# Designing an antibody Fv against ribosomal protein bS20

The starting design is an antibody Fv whose heavy and light chain loops sit against a helical, lysine- and arginine-rich face of bS20, a protein of the bacterial small ribosomal subunit.

Target: MAHSKQAKKRVRQNEEHRLHNKSLRSSMKTAIRKVNEAIKASDAEAAKAALPLAMKRIDKCAKTNIVHPNNAARKKSKLAKSVSRLGD

Starting design: VH: QVQLQQSGPEVVKPGASVKMSCKASGYTFTDSFMHWVRQKPGQGLDWIGYINPENGNTDYDEKFKGKATLTSDTSTSTAYMELSSLRSEDTAVYYCARESDSFLFHIVFDYWGQGTLVTVSS VL: DIVMTQSPDSLAVSLGERVTMNCKSSQSLFDDIEDEDFLAWYQQKPGQSPKLLIYWASTRASGVPDRFSGSGSGTDFTLTISSVQAEDVAVYYCQQSLDWVTFGGGTKLEIK

Binder residues carry H: (heavy) or L: (light) and are numbered sequentially along each chain; unprefixed residues are the target's. All structures and outcomes here are computed predictions, not measurements.

CDR-H3 lies centrally, with H:F105 against I32, K75, K78 and L79. CDR-L1 meets K29 and R33, CDR-H2 reaches N70, S77 and K81, and several loops converge on R74. Each trial modifies the working design, the best so far, and is compared with it.

## Trial 1: H:F105L + L:E34L

Problem: Besides its packing, H:F105 makes a backbone hydrogen bond with R74, while L:E34 in CDR-L1 only grazes N36 and K40. What does leucine do at both positions?

Solution: The variant ranks far worse and has no reliable pose. Leucine may fill the ring's space poorly, though the lost charge could also matter.

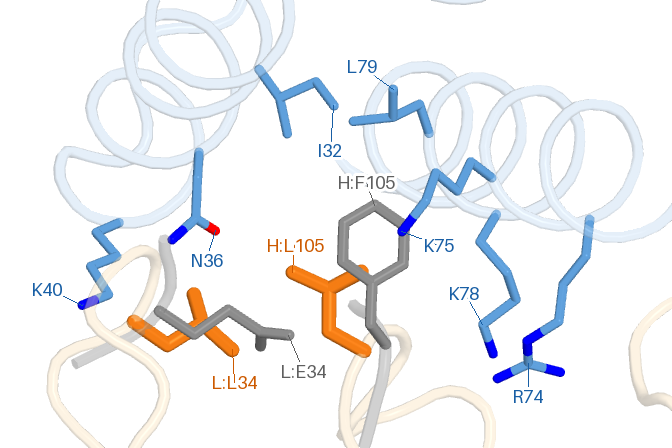
H:F105L + L:E34L overlaid on the earlier pose near I32, K40 and L79, with old side chains gray, new ones orange and target residues blue. These views use one predicted model apiece and draw its polar contacts as dashes; a bond that most other predictions lack is treated as absent in the text.

## Trial 2: H:D31E + H:F33E + H:E99D

Problem: In CDR-H1, H:D31 brushes K81 and H:F33 rests on R74 and K78. In CDR-H3, H:E99 forms salt bridges with R74 and K78. How does this rearrangement of acids fare?

Solution: It is predicted to boost binding and becomes the working design. H:E33 packs and pairs with R74, H:D99 bridges only R74, and H:E31 makes a backbone hydrogen bond with R85. H:Y50 now touches R74, and H:N55 replaces H:N52 as the partner of S77. An extra acid plausibly suits this basic surface, but the credit is shared.

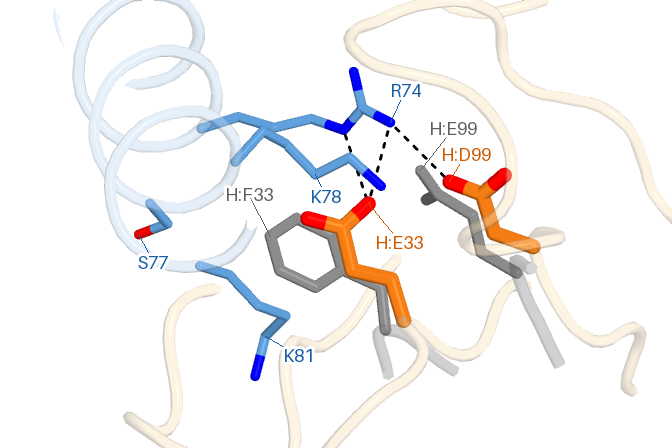
H:F33E and H:E99D beside R74 and K78.

## Trial 3: H:D59A + H:F103L

Problem: H:D59 in CDR-H2 now hydrogen-bonds to N70 and packs against it; H:F103 in CDR-H3 scarcely reaches K78. What follows from shrinking both?

Solution: The pair ranks better and is carried forward. H:A59 still touches N70, without the hydrogen bond, and H:L103 stays peripheral. H:D99 regains K78, H:L104 packs against that lysine, and L:W100 reaches N70. Smaller side chains may let their neighbors settle closer.

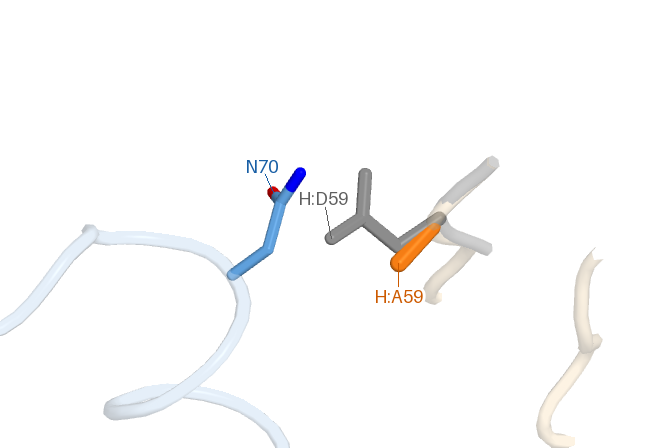
H:D59A next to N70.

## Trial 4: H:T30V + H:N57K + H:F105Y

Problem: H:T30 skims K81, H:N57 skims A73 and S77, and H:F105 lies among I32, K75, K78 and L79. Can the edges change while the ring gains a hydroxyl?

Solution: The substitutions are predicted to diminish binding sharply, leaving the pose uncertain. The hydroxyl may not fit, or the basic target may repel the new lysine.

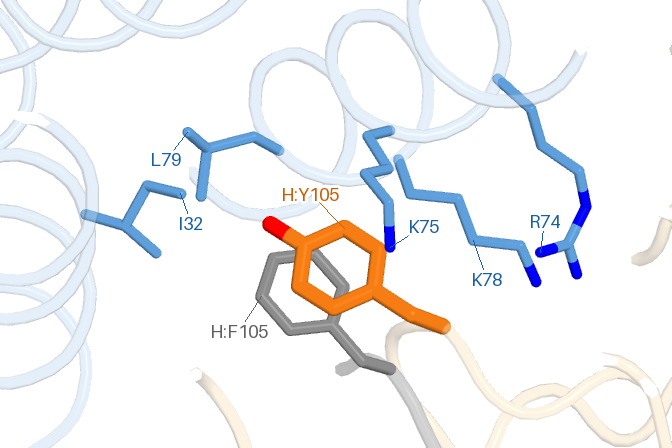
H:F105Y among I32, K75, K78 and L79.

## Trial 5: H:Y50Q + H:D101W + H:L104V

Problem: H:Y50 leans on R74. In CDR-H3, H:D101 holds R85 through a salt bridge and a backbone hydrogen bond, and H:L104 packs against N36, K78 and L79. Are these replaceable?

Solution: Together the changes rank far worse, with no dependable placement. Tryptophan cannot form the salt bridge, and the smaller glutamine and valine probably give up packing.

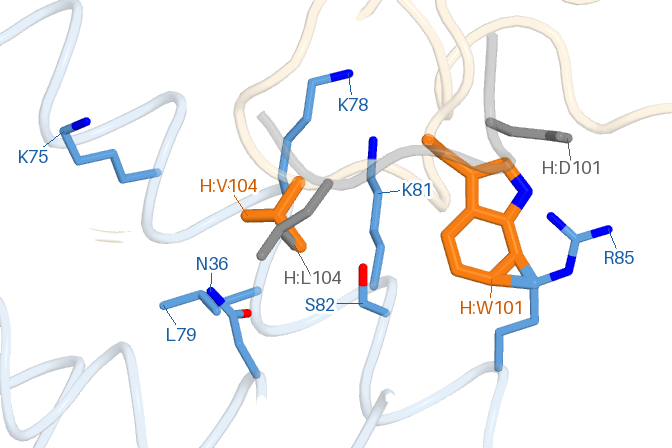
H:L104V and H:D101W near N36, L79 and R85.

## Trial 6: H:N57G + H:F105M

Problem: H:N57 lies loosely by A73 and S77, while H:F105 covers I32 and L79. How do glycine and a flexible nonpolar chain compare?

Solution: They are predicted to destabilize the complex greatly, and no clear pose emerges. Methionine may lack the flat shape this site favors, although glycine could also loosen CDR-H2.

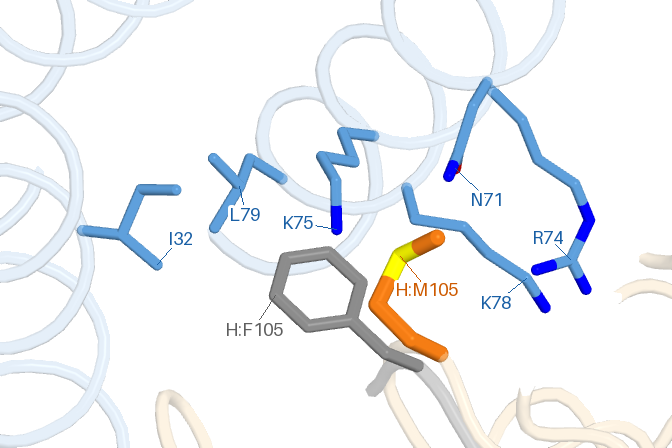
H:F105M with I32, K75, K78 and L79.

## Trial 7: H:F105Q + L:I33M

Problem: H:F105 and L:I33 both pack against I32, and L:I33 also touches K29. What happens with glutamine and methionine here?

Solution: This variant ranks worse. H:Q105 keeps the R74 backbone bond, packs on K75 and K78 and hydrogen-bonds to the K75 backbone, but leaves I32 and L79. H:L104 also leaves K78 and L79. L:M33 keeps its packing and adds a backbone bond with N36. The new polar contacts apparently do not repay the lost nonpolar ones.

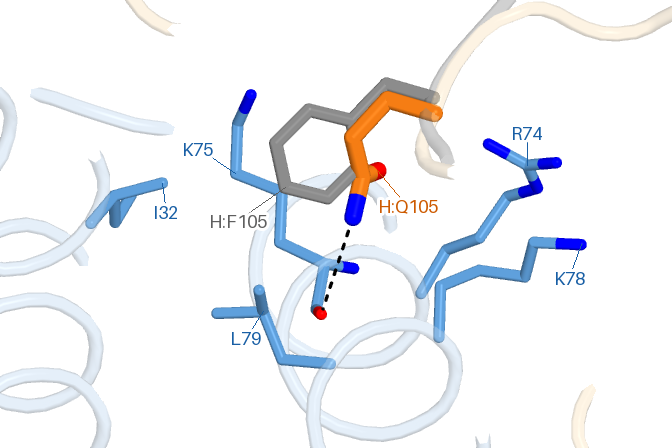
H:F105Q facing I32, R74, K75 and L79.

## Trial 8: H:D99R + H:F105L

Problem: H:D99 pairs with R74 and K78, which H:F105 also contacts. What comes of reversing the charge and replacing the ring?

Solution: The combination is predicted to be very harmful and cannot be placed with confidence. Arginine probably repels both former partners, but H:F105L also featured in trial 1 and may contribute.

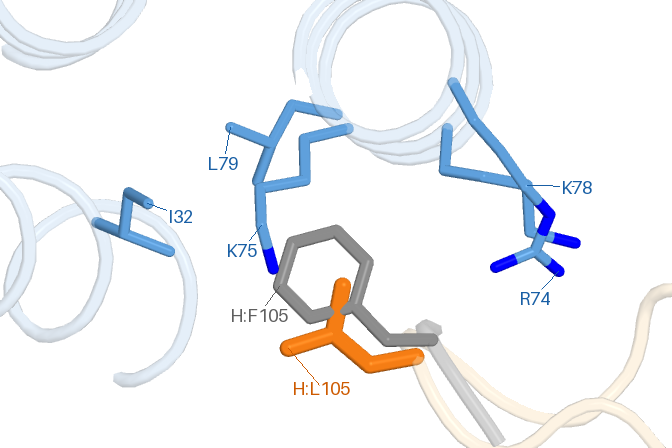
H:F105L overlaid on the earlier pose, near I32, K78 and L79.

## Trial 9: H:E33Y + H:L104F

Problem: H:E33 pairs with R74, and H:L104 sits against N36, K78 and L79. Do aromatic rings suit these positions?

Solution: The design ranks far worse, its pose unresolved. Tyrosine gives up a salt bridge, but the starting design accommodated a ring there, so a poor fit of H:F104 is also plausible.

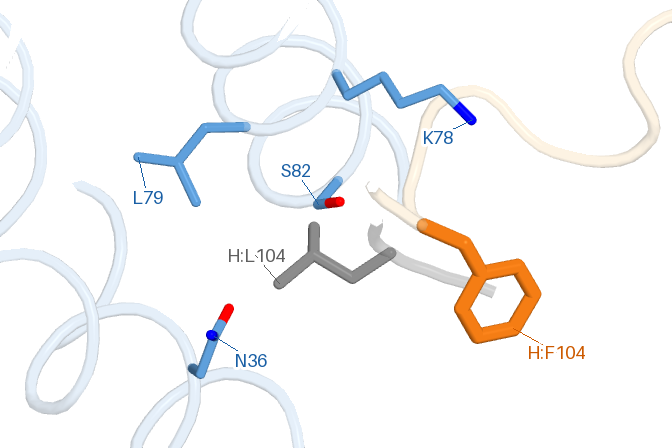
H:L104F near N36, K78 and L79.

## Trial 10: L:D32S + L:W100Y

Problem: L:D32 has a salt bridge with K29 and a backbone bond with R33. L:W100 in CDR-L3 packs on N70, N71 and R74 and hydrogen-bonds to N71. Will smaller side chains serve?

Solution: Predicted binding diminishes steeply. L:S32 keeps the backbone bond but loses K29, and L:Y100 only brushes H68, N70 and N71. Both losses likely count.

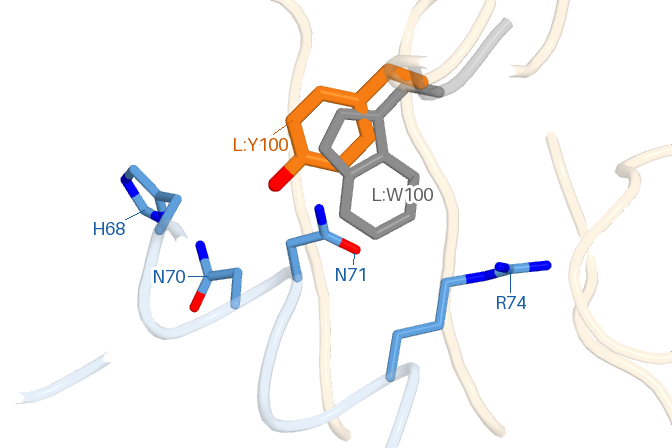
L:W100Y beside N70, N71 and R74.

## Trial 11: H:I107L + L:D32N

Problem: H:I107 in CDR-H3 packs against R74, and L:D32 pairs with K29. How much do two conservative substitutions matter?

Solution: The result ranks far worse. H:L107 still touches R74 and L:N32 keeps the R33 backbone bond, but the K29 salt bridge disappears, as in trial 10. That points to the charge without isolating it.

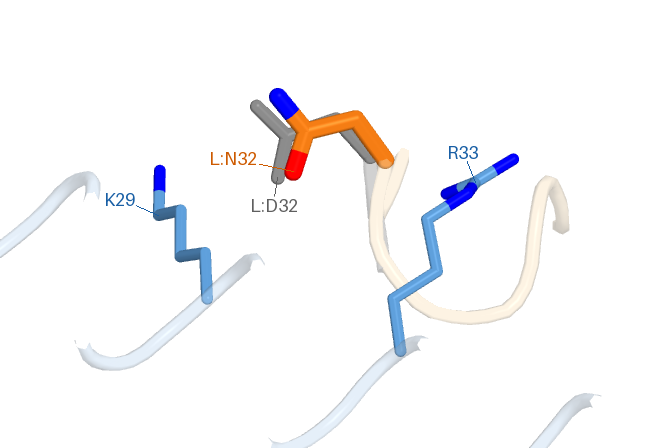
L:D32N with K29 and R33.

## Trial 12: H:E33N + H:D101G + L:D35T

Problem: H:E33, H:D101 and L:D35 form salt bridges with R74, R85 and R33, respectively. What if all become neutral?

Solution: The complex is predicted to be strongly destabilized, with no trustworthy pose. Losing charge pairing across the site is the likely cause.

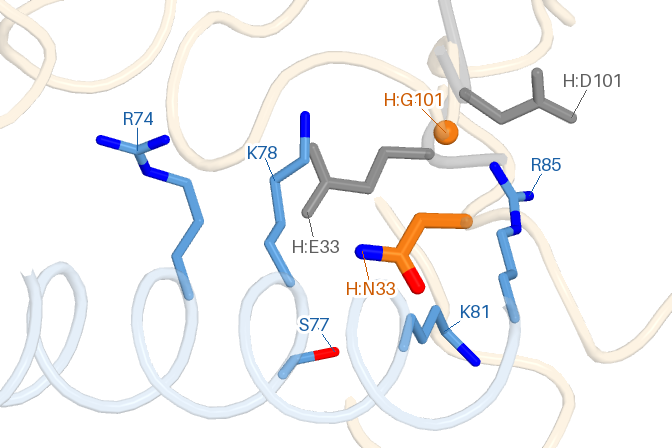
H:E33N and H:D101G near R74 and R85.

## Trial 13: H:I107Q + L:E34L + L:W100Y

Problem: H:I107 and L:W100 flank R74, while L:E34 lies at the fringe by N36 and K40. How does this set perform?

Solution: It ranks far worse, and the binder's position is unclear. Packing around R74 may suffer, recalling the weak contact of L:Y100 in trial 10.

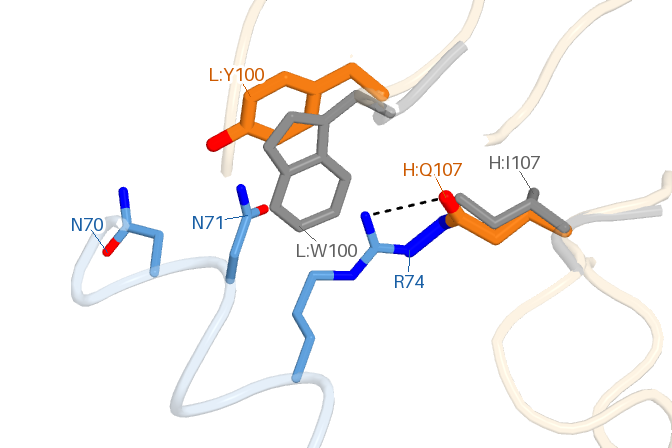
L:W100Y and H:I107Q around N70, N71 and R74.

## Trial 14: H:L104Q + L:W100L

Problem: H:L104 covers L79, and L:W100 spans N70, N71 and R74. Can an amide and a leucine take over?

Solution: The pair is predicted to be highly harmful and yields no convincing pose. Glutamine presumably suits L79 poorly, and leucine lacks tryptophan's breadth and hydrogen-bond donor.

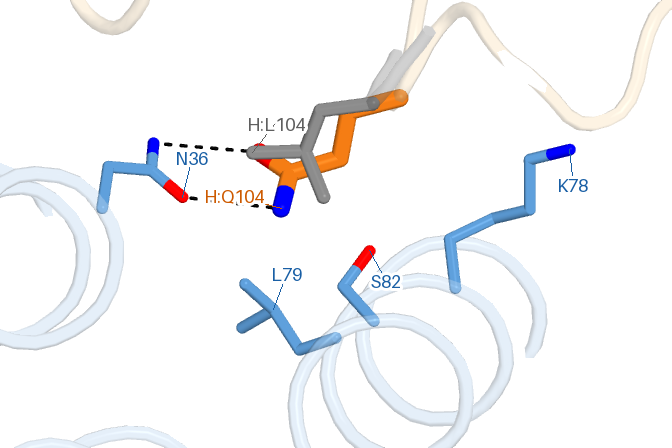
H:L104Q by N36, K78 and L79.

## Trial 15: H:D101G + H:L104A + L:E34Q

Problem: H:D101 pairs with R85, H:L104 packs on N36, K78 and L79, and L:E34 is barely engaged. What does trimming CDR-H3 and neutralizing the fringe do?

Solution: The variant ranks far worse, without a settled pose. It probably sacrifices both charge pairing and packing.

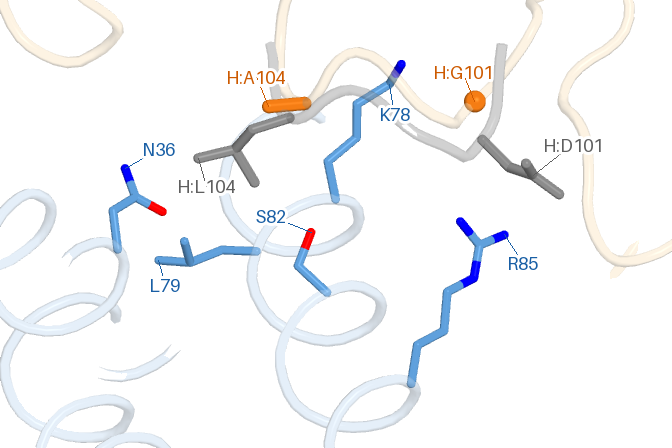
H:L104A and H:D101G near L79 and R85.

## Trial 16: H:E54S + H:F105S

Problem: H:E54 in CDR-H2 pairs with K81, and H:F105 fills the space by I32 and L79. How does serine fare at both?

Solution: Binding is predicted to diminish greatly, and the pose is in doubt. Serine can neither form the salt bridge nor, presumably, fill the ring's place.

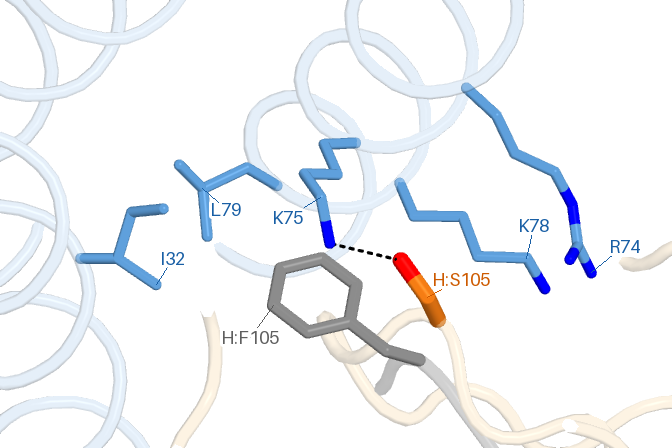
H:F105S amid I32, K75, K78 and L79.

## Trial 17: H:A59T + H:F105Q

Problem: H:A59 touches N70, and H:F105 packs on I32, K75, K78 and L79. What do two polar replacements bring?

Solution: They rank far worse. H:T59 gains a hydrogen bond to N70, while H:Q105 keeps only K75 packing and the R74 backbone bond. H:Y50 leaves R74, and H:E31 shifts from R85 to K81. As in trial 7, lost contact with I32 and L79 seems costly.

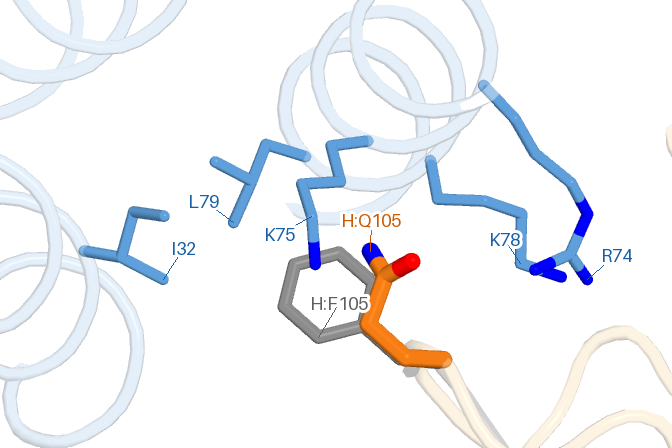
H:F105Q near I32, R74, K75 and L79.

## What the target wants

The best design comes from trial 3 and carries H:D31E + H:F33E + H:D59A + H:E99D + H:F103L. It ranks better than the start, and its interface is confidently predicted.

Final design: VH: QVQLQQSGPEVVKPGASVKMSCKASGYTFTESEMHWVRQKPGQGLDWIGYINPENGNTAYDEKFKGKATLTSDTSTSTAYMELSSLRSEDTAVYYCARDSDSLLFHIVFDYWGQGTLVTVSS VL: DIVMTQSPDSLAVSLGERVTMNCKSSQSLFDDIEDEDFLAWYQQKPGQSPKLLIYWASTRASGVPDRFSGSGSGTDFTLTISSVQAEDVAVYYCQQSLDWVTFGGGTKLEIK

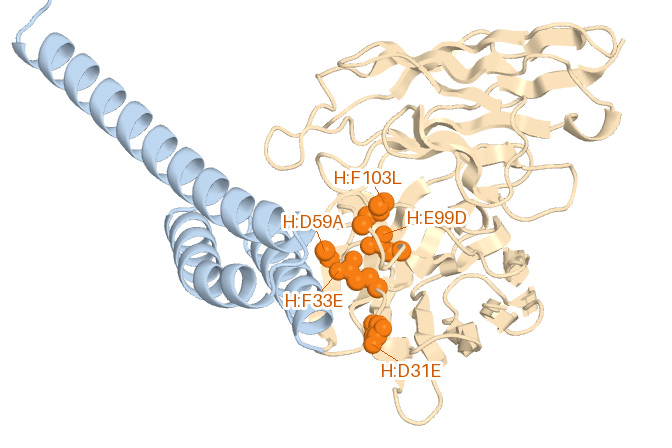
The final complex, with the target pale blue, the binder pale orange and the side chains that differ from the start as orange spheres.

Every trial combined substitutions, so preferences at single positions are inferences. The predictions favor a nonpolar center: phenylalanine at H:105 and leucine at H:104 over L79, with H:F105 and L:I33 covering I32. Every variant replacing H:F105 or H:L104 ranks lower, even with chemically similar residues.

Around that center they favor acids: H:E33 at R74, H:D99 at R74 and K78, H:E54 at K81, H:D101 at R85, L:D32 at K29 and L:D35 at R33. R74 also takes packing from H:Y50, H:I107 and L:W100, whose broad ring reaches N70 and N71, and a small side chain suffices at H:59.

The predictions argue against neutralizing the paired acids, adding positive charge, shrinking L:W100, or trading central packing for hydrogen bonds.